The target is a 4'-phosphopantetheinyl transferase superfamily protein from Solirubrobacter.

Target sequence: MNVLLIEGPDPAALRARARTLGGQSRSYCAPYAVVAFHDGPVGVDIERVVDCDDRFAASITTPSERVPRDAAEIISLWSSKEALAKALGDAVAYDPRRLESPAAWRNGVNGAWHAQALTLPDGFRGWVCWR

Starting minibinder: MDLDDLSDEEFEDIFDEFFDYYPELKYKFLEFLNYIRNLDVSNFSEEKYIDMFKDDFGFDDFDHMPPEDEALFLAIFKRMLKSILKKAQ

This is the structural model for those sequences.
Amino acid sequence: MNVLLIEGPDPAALRARARTLGGQSRSYCAPYAVVAFHDGPVGVDIERVVDCDDRFAASITTPSERVPRDAAEIISLWSSKEALAKALGDAVAYDPRRLESPAAWRNGVNGAWHAQALTLPDGFRGWVCWR
Amino acid sequence: MDLDDLSDEEFEDIFDEFFDYYPELKYKFLEFLNYIRNLDVSNFSEEKYIDMFKDDFGFDDFDHMPPEDEALFLAIFKRMLKSILKKAQ
Repeated sequence: MNVLLIEGPDPAALRARARTLGGQSRSYCAPYAVVAFHDGPVGVDIERVVDCDDRFAASITTPSERVPRDAAEIISLWSSKEALAKALGDAVAYDPRRLESPAAWRNGVNGAWHAQALTLPDGFRGWVCWR
Repeated sequence: MDLDDLSDEEFEDIFDEFFDYYPELKYKFLEFLNYIRNLDVSNFSEEKYIDMFKDDFGFDDFDHMPPEDEALFLAIFKRMLKSILKKAQ
């Protein structure tokens, strides 16, 4: 499994470059794109850290998860669930209150599944999940 | 505008591109979608859901949105609603 971070000032050109790379999962957050390569299920996500209210933070946590209060932690939690949901093939309709965050997986592993926080520029958070 | 013919990946690209210009709206919209996932499902019209979002989820930026951006947001809104309501049935 491998993840590329690419950067470009023009959103259309950046998206065209990301598609040309031919990976199995992509995510965009200007000026960045991330592209994941894996022979099997994979999902990748990148998000900009912005202030979120407590209602959003609560809306993305399961009953057993601690509700995050810090903006970077909130966005990281959300990104971890987006990456997992994409890898599961259910990124549009999934309910984040019913999906445990892969950030809680011991050593980034849950059965055959793996998860890792991406190393990204300041102000961004991202995750990759694969099996 | 009608986004129903797009693949999920093509739709996600449009979603991400739009919310690069409206990042605060993104998380208000996502909060609303999470809220309606947890309602008792009813036969509310798309117009009713749009009115609920406008009234209850803080949309001051929405009222100042250019008409072409508003049309695209409503198309995104409708596509997301269809996915959520289809899965609930």

All structures and binding effects here were computed rather than measured, and may be mistaken.

Mutant 1 carried D20->N, Y27->R, N34->V and D56->P. Binder Y27, on helix 2, had hydrogen-bonded to target E47 and rested against V50, C52, F56 and I75. D20 had bonded to the target's A30 backbone and N34 to its S59, while D56 only grazed its R55. The modelled interaction became much weaker, with no reliable pose. Arginine probably suited that hydrophobic patch poorly, and valine could not replace asparagine's hydrogen bonds.

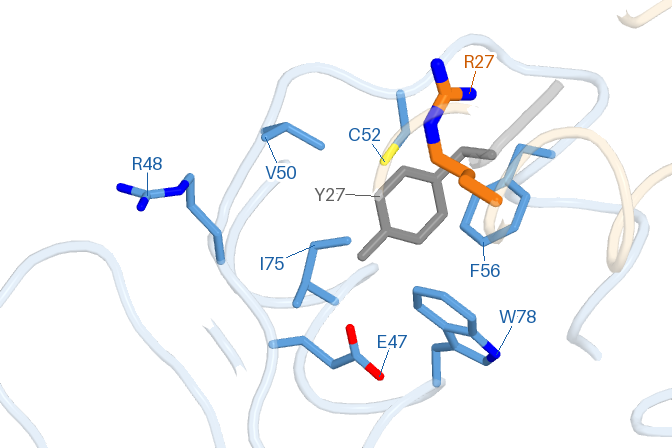
Y27->R near target E47, V50, F56 and I75, with the old side chain gray, the new one orange and target residues blue. Only one of the repeated predictions is pictured each time, with dashes for its possible hydrogen bonds; the description keeps to bonds found in a majority of the models.

Mutant 2 combined E12->L, D20->E and R37->A. On helix 1, E12 had brushed target K86, A91 and V92, and D20 had held A30; on helix 2, R37 had hydrogen-bonded to the target backbone at V92 and Y94. The modelled interaction weakened. L12 settled against V92, and E20 kept its bond while adding a salt bridge to target R15. A37 hardly reached the target, so losing arginine's bonds was the likeliest cost.

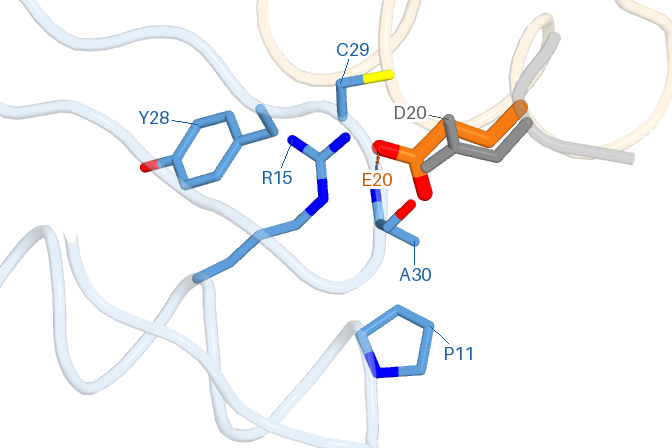
D20->E beside target P11, R15 and A30.

Mutant 3 introduced E12->V, D13->Y, Y27->L and F57->W. Binder D13 had paired with target R19 and leaned on Y28, Y27 had covered the patch around target F56, and E12 and F57 had been peripheral. The result was a far weaker modelled interaction and no dependable pose. Removing both the charge at 13 and the ring at 27 may have loosened both contacting helices at once.

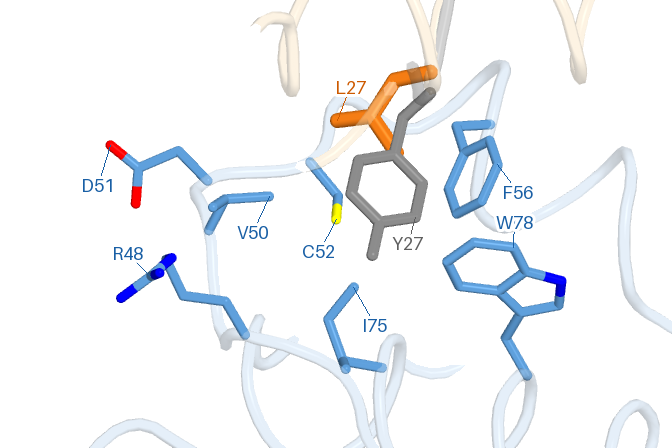
Y27->L among target V50, C52, F56 and I75.

In mutant 4 the substitutions were D13->W, E31->R and K87->L. The old residues had formed salt bridges with target R19, R55 and D90, respectively. The modelled interaction weakened sharply, and the binder could not be placed with confidence. None of the replacements could keep those pairings, and arginine at 31 would probably have been repelled by target R55.

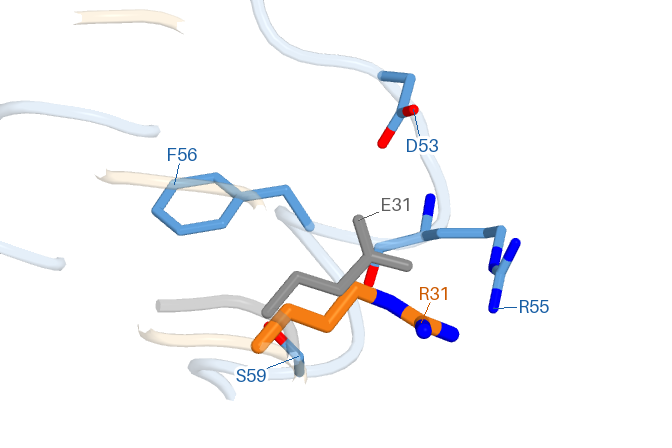
E31->R near target D53, R55 and F56.

Mutant 5 tested E12->D, P23->M, K26->R and Y27->F. Binder K26 and Y27 had both engaged target E47, through a salt bridge and a hydrogen bond, while E12 and P23 had only skimmed V92 and V50. A much weaker modelled interaction followed, without a trustworthy pose. Phenylalanine lacks the hydroxyl that could bond to E47, but so large a loss from mostly conservative changes had no clear explanation.

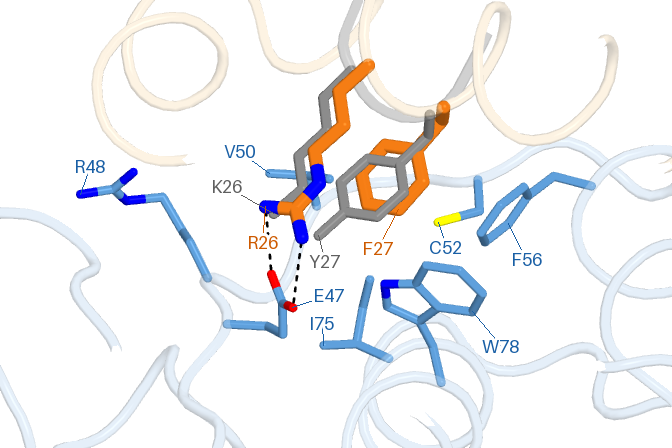
Y27->F and K26->R near target E47, V50 and F56.

Mutant 6 brought together E17->D, R37->A and D51->E. Binder E17 had lain against target R15, R37 had gripped the target loop from V92 to D95, and binder D51 had made no lasting contact. The modelled interaction got weaker. D17 gained a salt bridge to R15, but A37 left the loop unattended and binder N34 lost its bond to the S59 backbone. Sharing R37->A with mutant 2 strengthened the suspicion that the arginine mattered.

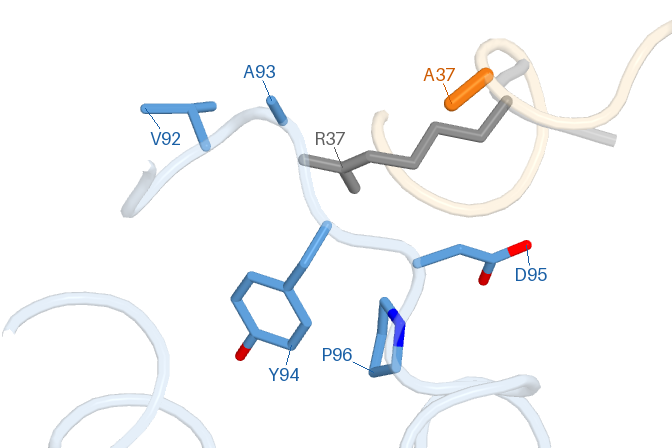
R37->A beside target V92, Y94 and D95.

Mutant 7 carried L30->F, E31->L, S83->E and K87->Y. Binder L30 had contacted target F56 and W78, and E31 had paired with R55 while sitting near the like-charged D53. On helix 5, S83 had grazed target V92 and A93, and K87 had paired with D90. The modelled interaction was essentially unchanged, so the starting design remained the incumbent. F30 kept W78, L31 lay against D53, R55 and F56, E83 met V92, and Y87 kept A93. Added packing and relief from repulsion may have offset the lost salt bridges.

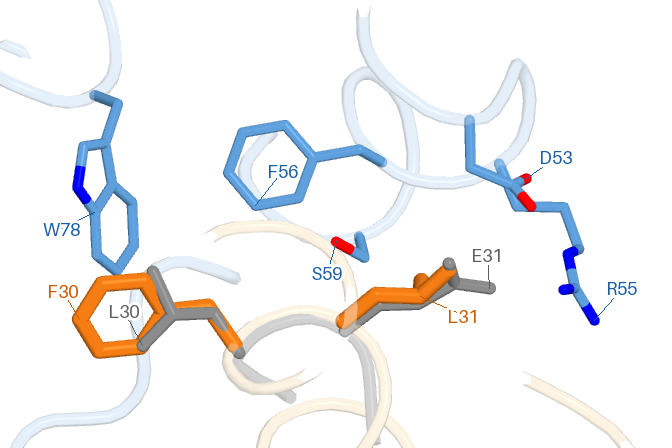
E31->L and L30->F near target R55, F56 and W78.

Mutant 8 combined E12->D, P23->N, K26->R and R37->P. Binder K26 had paired with target E47 and R37 had bonded to the V92 and Y94 backbone; the other two had been marginal. The modelled interaction grew far weaker, leaving no credible pose. Proline would remove arginine's bonds and could distort helix 2, although E12->D and K26->R, shared with mutant 5, were also suspects.

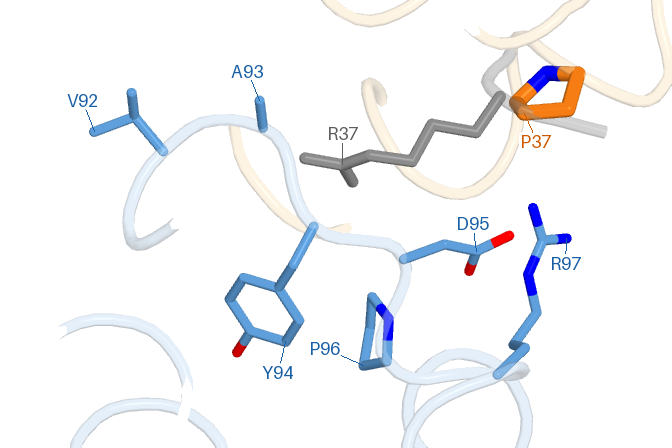
R37->P beside target V92, Y94 and D95.

Mutant 9 comprised D13->H, E17->Q, D20->E and L30->V. The acidic helix 1 residues had touched target R19, R15 and A30, respectively, and L30 had reached F56 and W78. The modelled interaction was much weaker, and the pose was uncertain. Removing negative charge opposite the arginines was a plausible cause, as was valine's shorter reach.

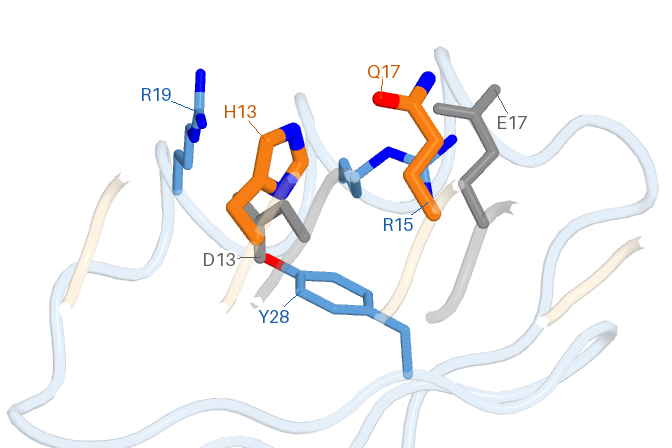
D13->H and E17->Q facing target R15, R19 and Y28.

Mutant 10 introduced D20->I, Y27->F, L30->M and N38->D. Binder D20 and Y27 had hydrogen-bonded to target A30 and E47, L30 had met F56 and W78, and N38 had rested on R97. The modelled interaction weakened. I20 shifted to target P11, F27 lost E47 and C52, and M30 kept only W78. New salt bridges, from binder D38 to R97 and E17 to R15, apparently did not repay those losses.

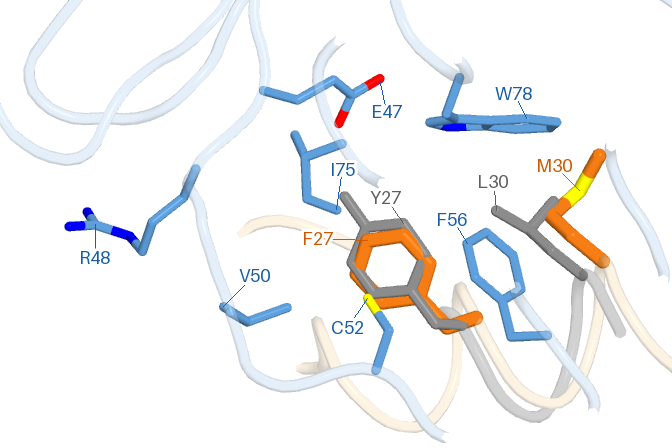
Y27->F and L30->M near target E47, F56 and W78.

Mutant 11 tested E9->P, E17->I, D20->F and K87->Q. Binder E9 and K87 had paired with target R26 and D90, while E17 and D20 had contacted R15 and A30. The modelled interaction held about level, and the incumbent stayed. P9 lost contact, but I17 and F20 both reached target P11, Q87 hydrogen-bonded to D90, and binder D16 engaged Y28. Hydrophobic packing around P11 seemed able to compensate for some polar contacts.

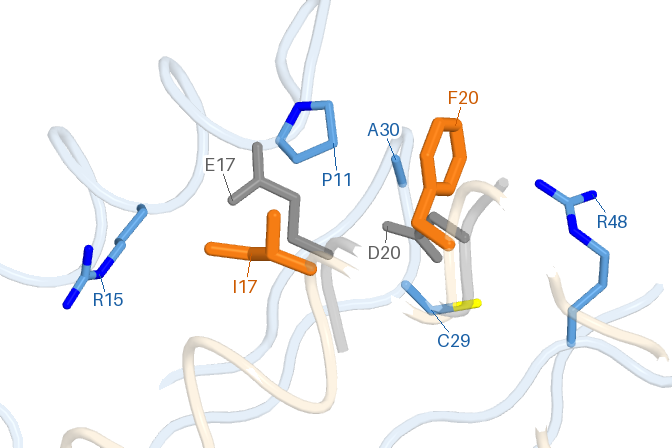
D20->F and E17->I near target P11, R15 and A30.

Mutant 12 carried E12->L, D13->E, N43->A and S83->A. Binder D13 had engaged target R19 and Y28, E12 and S83 had lightly touched the loop around V92, and N43 had no steady partner. The modelled interaction became much stronger, and all four substitutions passed into the new incumbent. E13 paired with both R19 and R26, and L12 lay on V92. Binder D16 gained packing and a backbone hydrogen bond at target Y28, while A43 and A83 added little contact. Glutamate's longer reach plausibly helped, though no substitution was isolated, and L12 had also appeared in the weaker mutant 2.

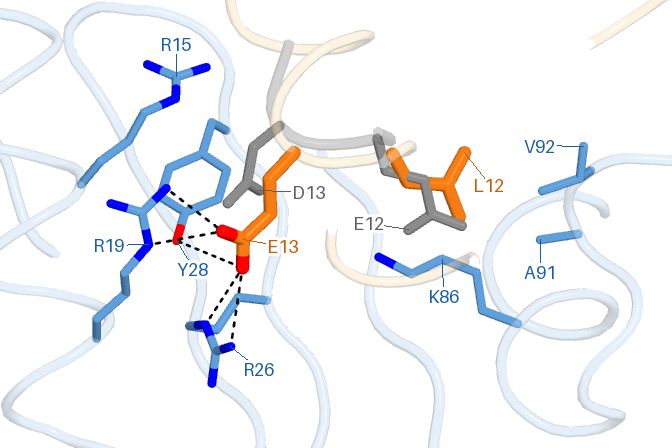
D13->E and E12->L near target R19, R26, Y28 and V92.

Mutant 13 applied E9->Q, L12->H and D16->F to that incumbent, where the old residues had contacted target R26, V92 and Y28, respectively. The modelled interaction weakened greatly, and the binder adopted a different pose. Q9 had no partner, H12 bonded to the target backbone at K86 and A91, and F16 lay against A85, K86, A91 and Y94. Helix 1 may have slipped because phenylalanine could not keep the hydrogen bond to Y28.

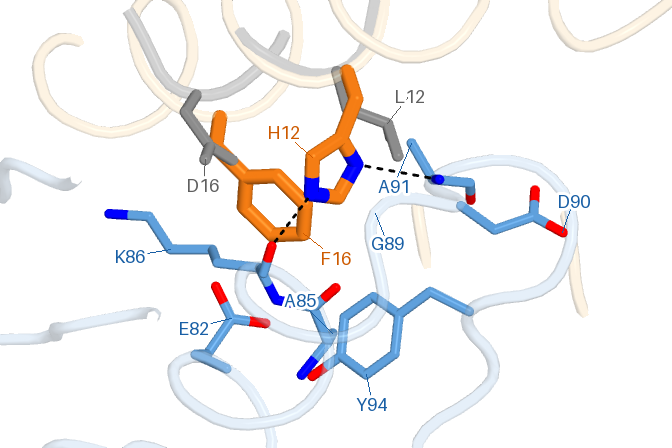
D16->F and L12->H near target K86, A91 and Y94, with the old binder laid onto the new pose.

Mutant 14 combined N38->S, M80->R and L85->K. Binder N38 had by then only grazed target R97, M80 had rested on V92, and L85 had no steady contact. The modelled interaction got stronger, and this mutant became the incumbent. S38 and R80 touched the target only lightly and K85 made no lasting contact, although binder A83 now sat against target A93. These small contact changes did not explain the gain.

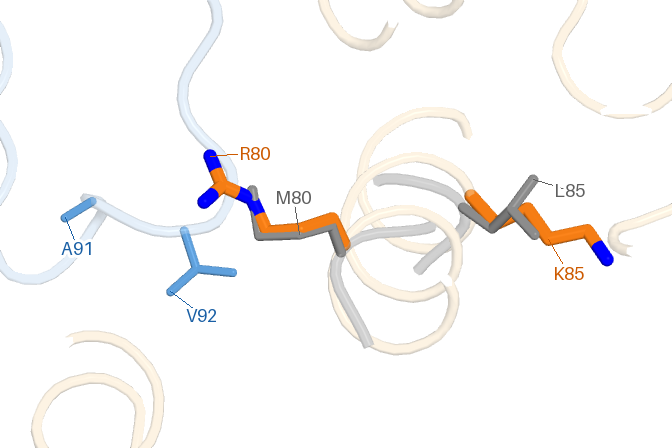
M80->R and L85->K, shown with target A91 and V92.

Mutant 15 introduced E10->D, D16->Q and D40->N. Of the old residues, only D16 had a steady partner, the backbone-bonded target Y28. The modelled interaction fell to a far weaker level, with no reliable pose. This pointed toward position 16, where aspartate's length and charge may both have mattered.

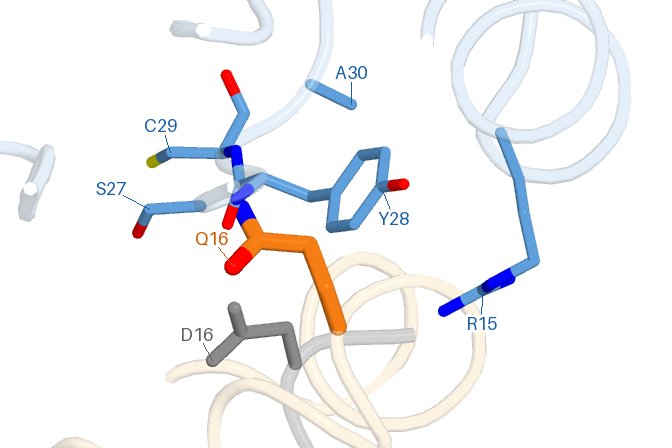
D16->Q near target R15 and Y28, with the mutant laid onto the earlier pose.

Mutant 16 carried D16->M, Y21->A and S38->Y. Binder D16 had held target Y28, Y21 had lain against P11, and S38 had brushed R97. Much weaker modelled interaction resulted, and no pose was convincing. Methionine could not replace aspartate's hydrogen bond, and alanine probably gave up the packing on P11.

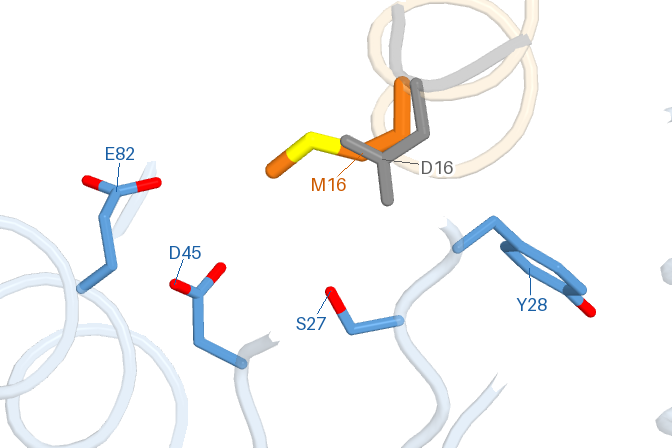
D16->M near target S27 and Y28, with the mutant laid onto the earlier pose.

The best design was mutant 14, carrying E12->L, D13->E, N38->S, N43->A, M80->R, S83->A and L85->K. Its modelled interaction was far stronger than that of the start, with a confidently predicted interface.

Final sequence: MDLDDLSDEEFLEIFDEFFDYYPELKYKFLEFLNYIRSLDVSAFSEEKYIDMFKDDFGFDDFDHMPPEDEALFLAIFKRRLKAIKKKAQ

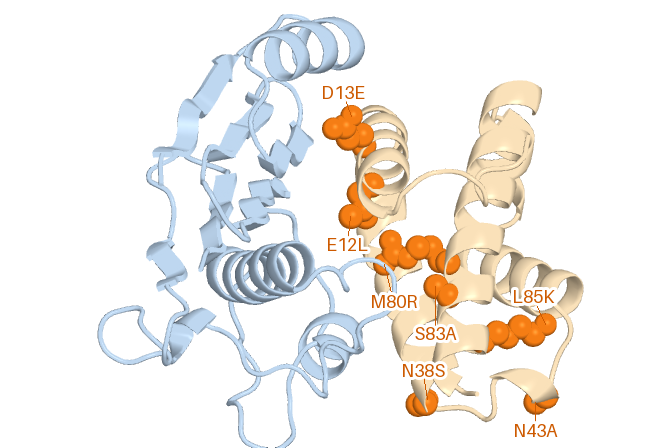
The final complex, with the target pale blue, the binder pale orange and the changed side chains as orange spheres.

For this target, the predictions favored an acidic face on binder helix 1, with E13 reaching target R15, R19 and R26, and D16 bonding to the Y28 backbone. Hydrophobic side chains suited target V92, met by binder L12, and P11, met by Y21. On helix 2 they favored K26 and Y27 at target E47, with the tyrosine ring covering V50, C52, F56 and I75. They also favored a sizeable hydrophobic residue at 30 against W78, N34 bonding to S59, and R37 bonding to the Y94 backbone. Binder positions 9, 17, 20, 31 and 87 tolerated some uncharged replacements.

Since substitutions always came in groups, the warnings are inferences, but the predictions argued against removing the charge at binder position 13, replacing D16, Y27 or R37, and placing a positive charge opposite target R55.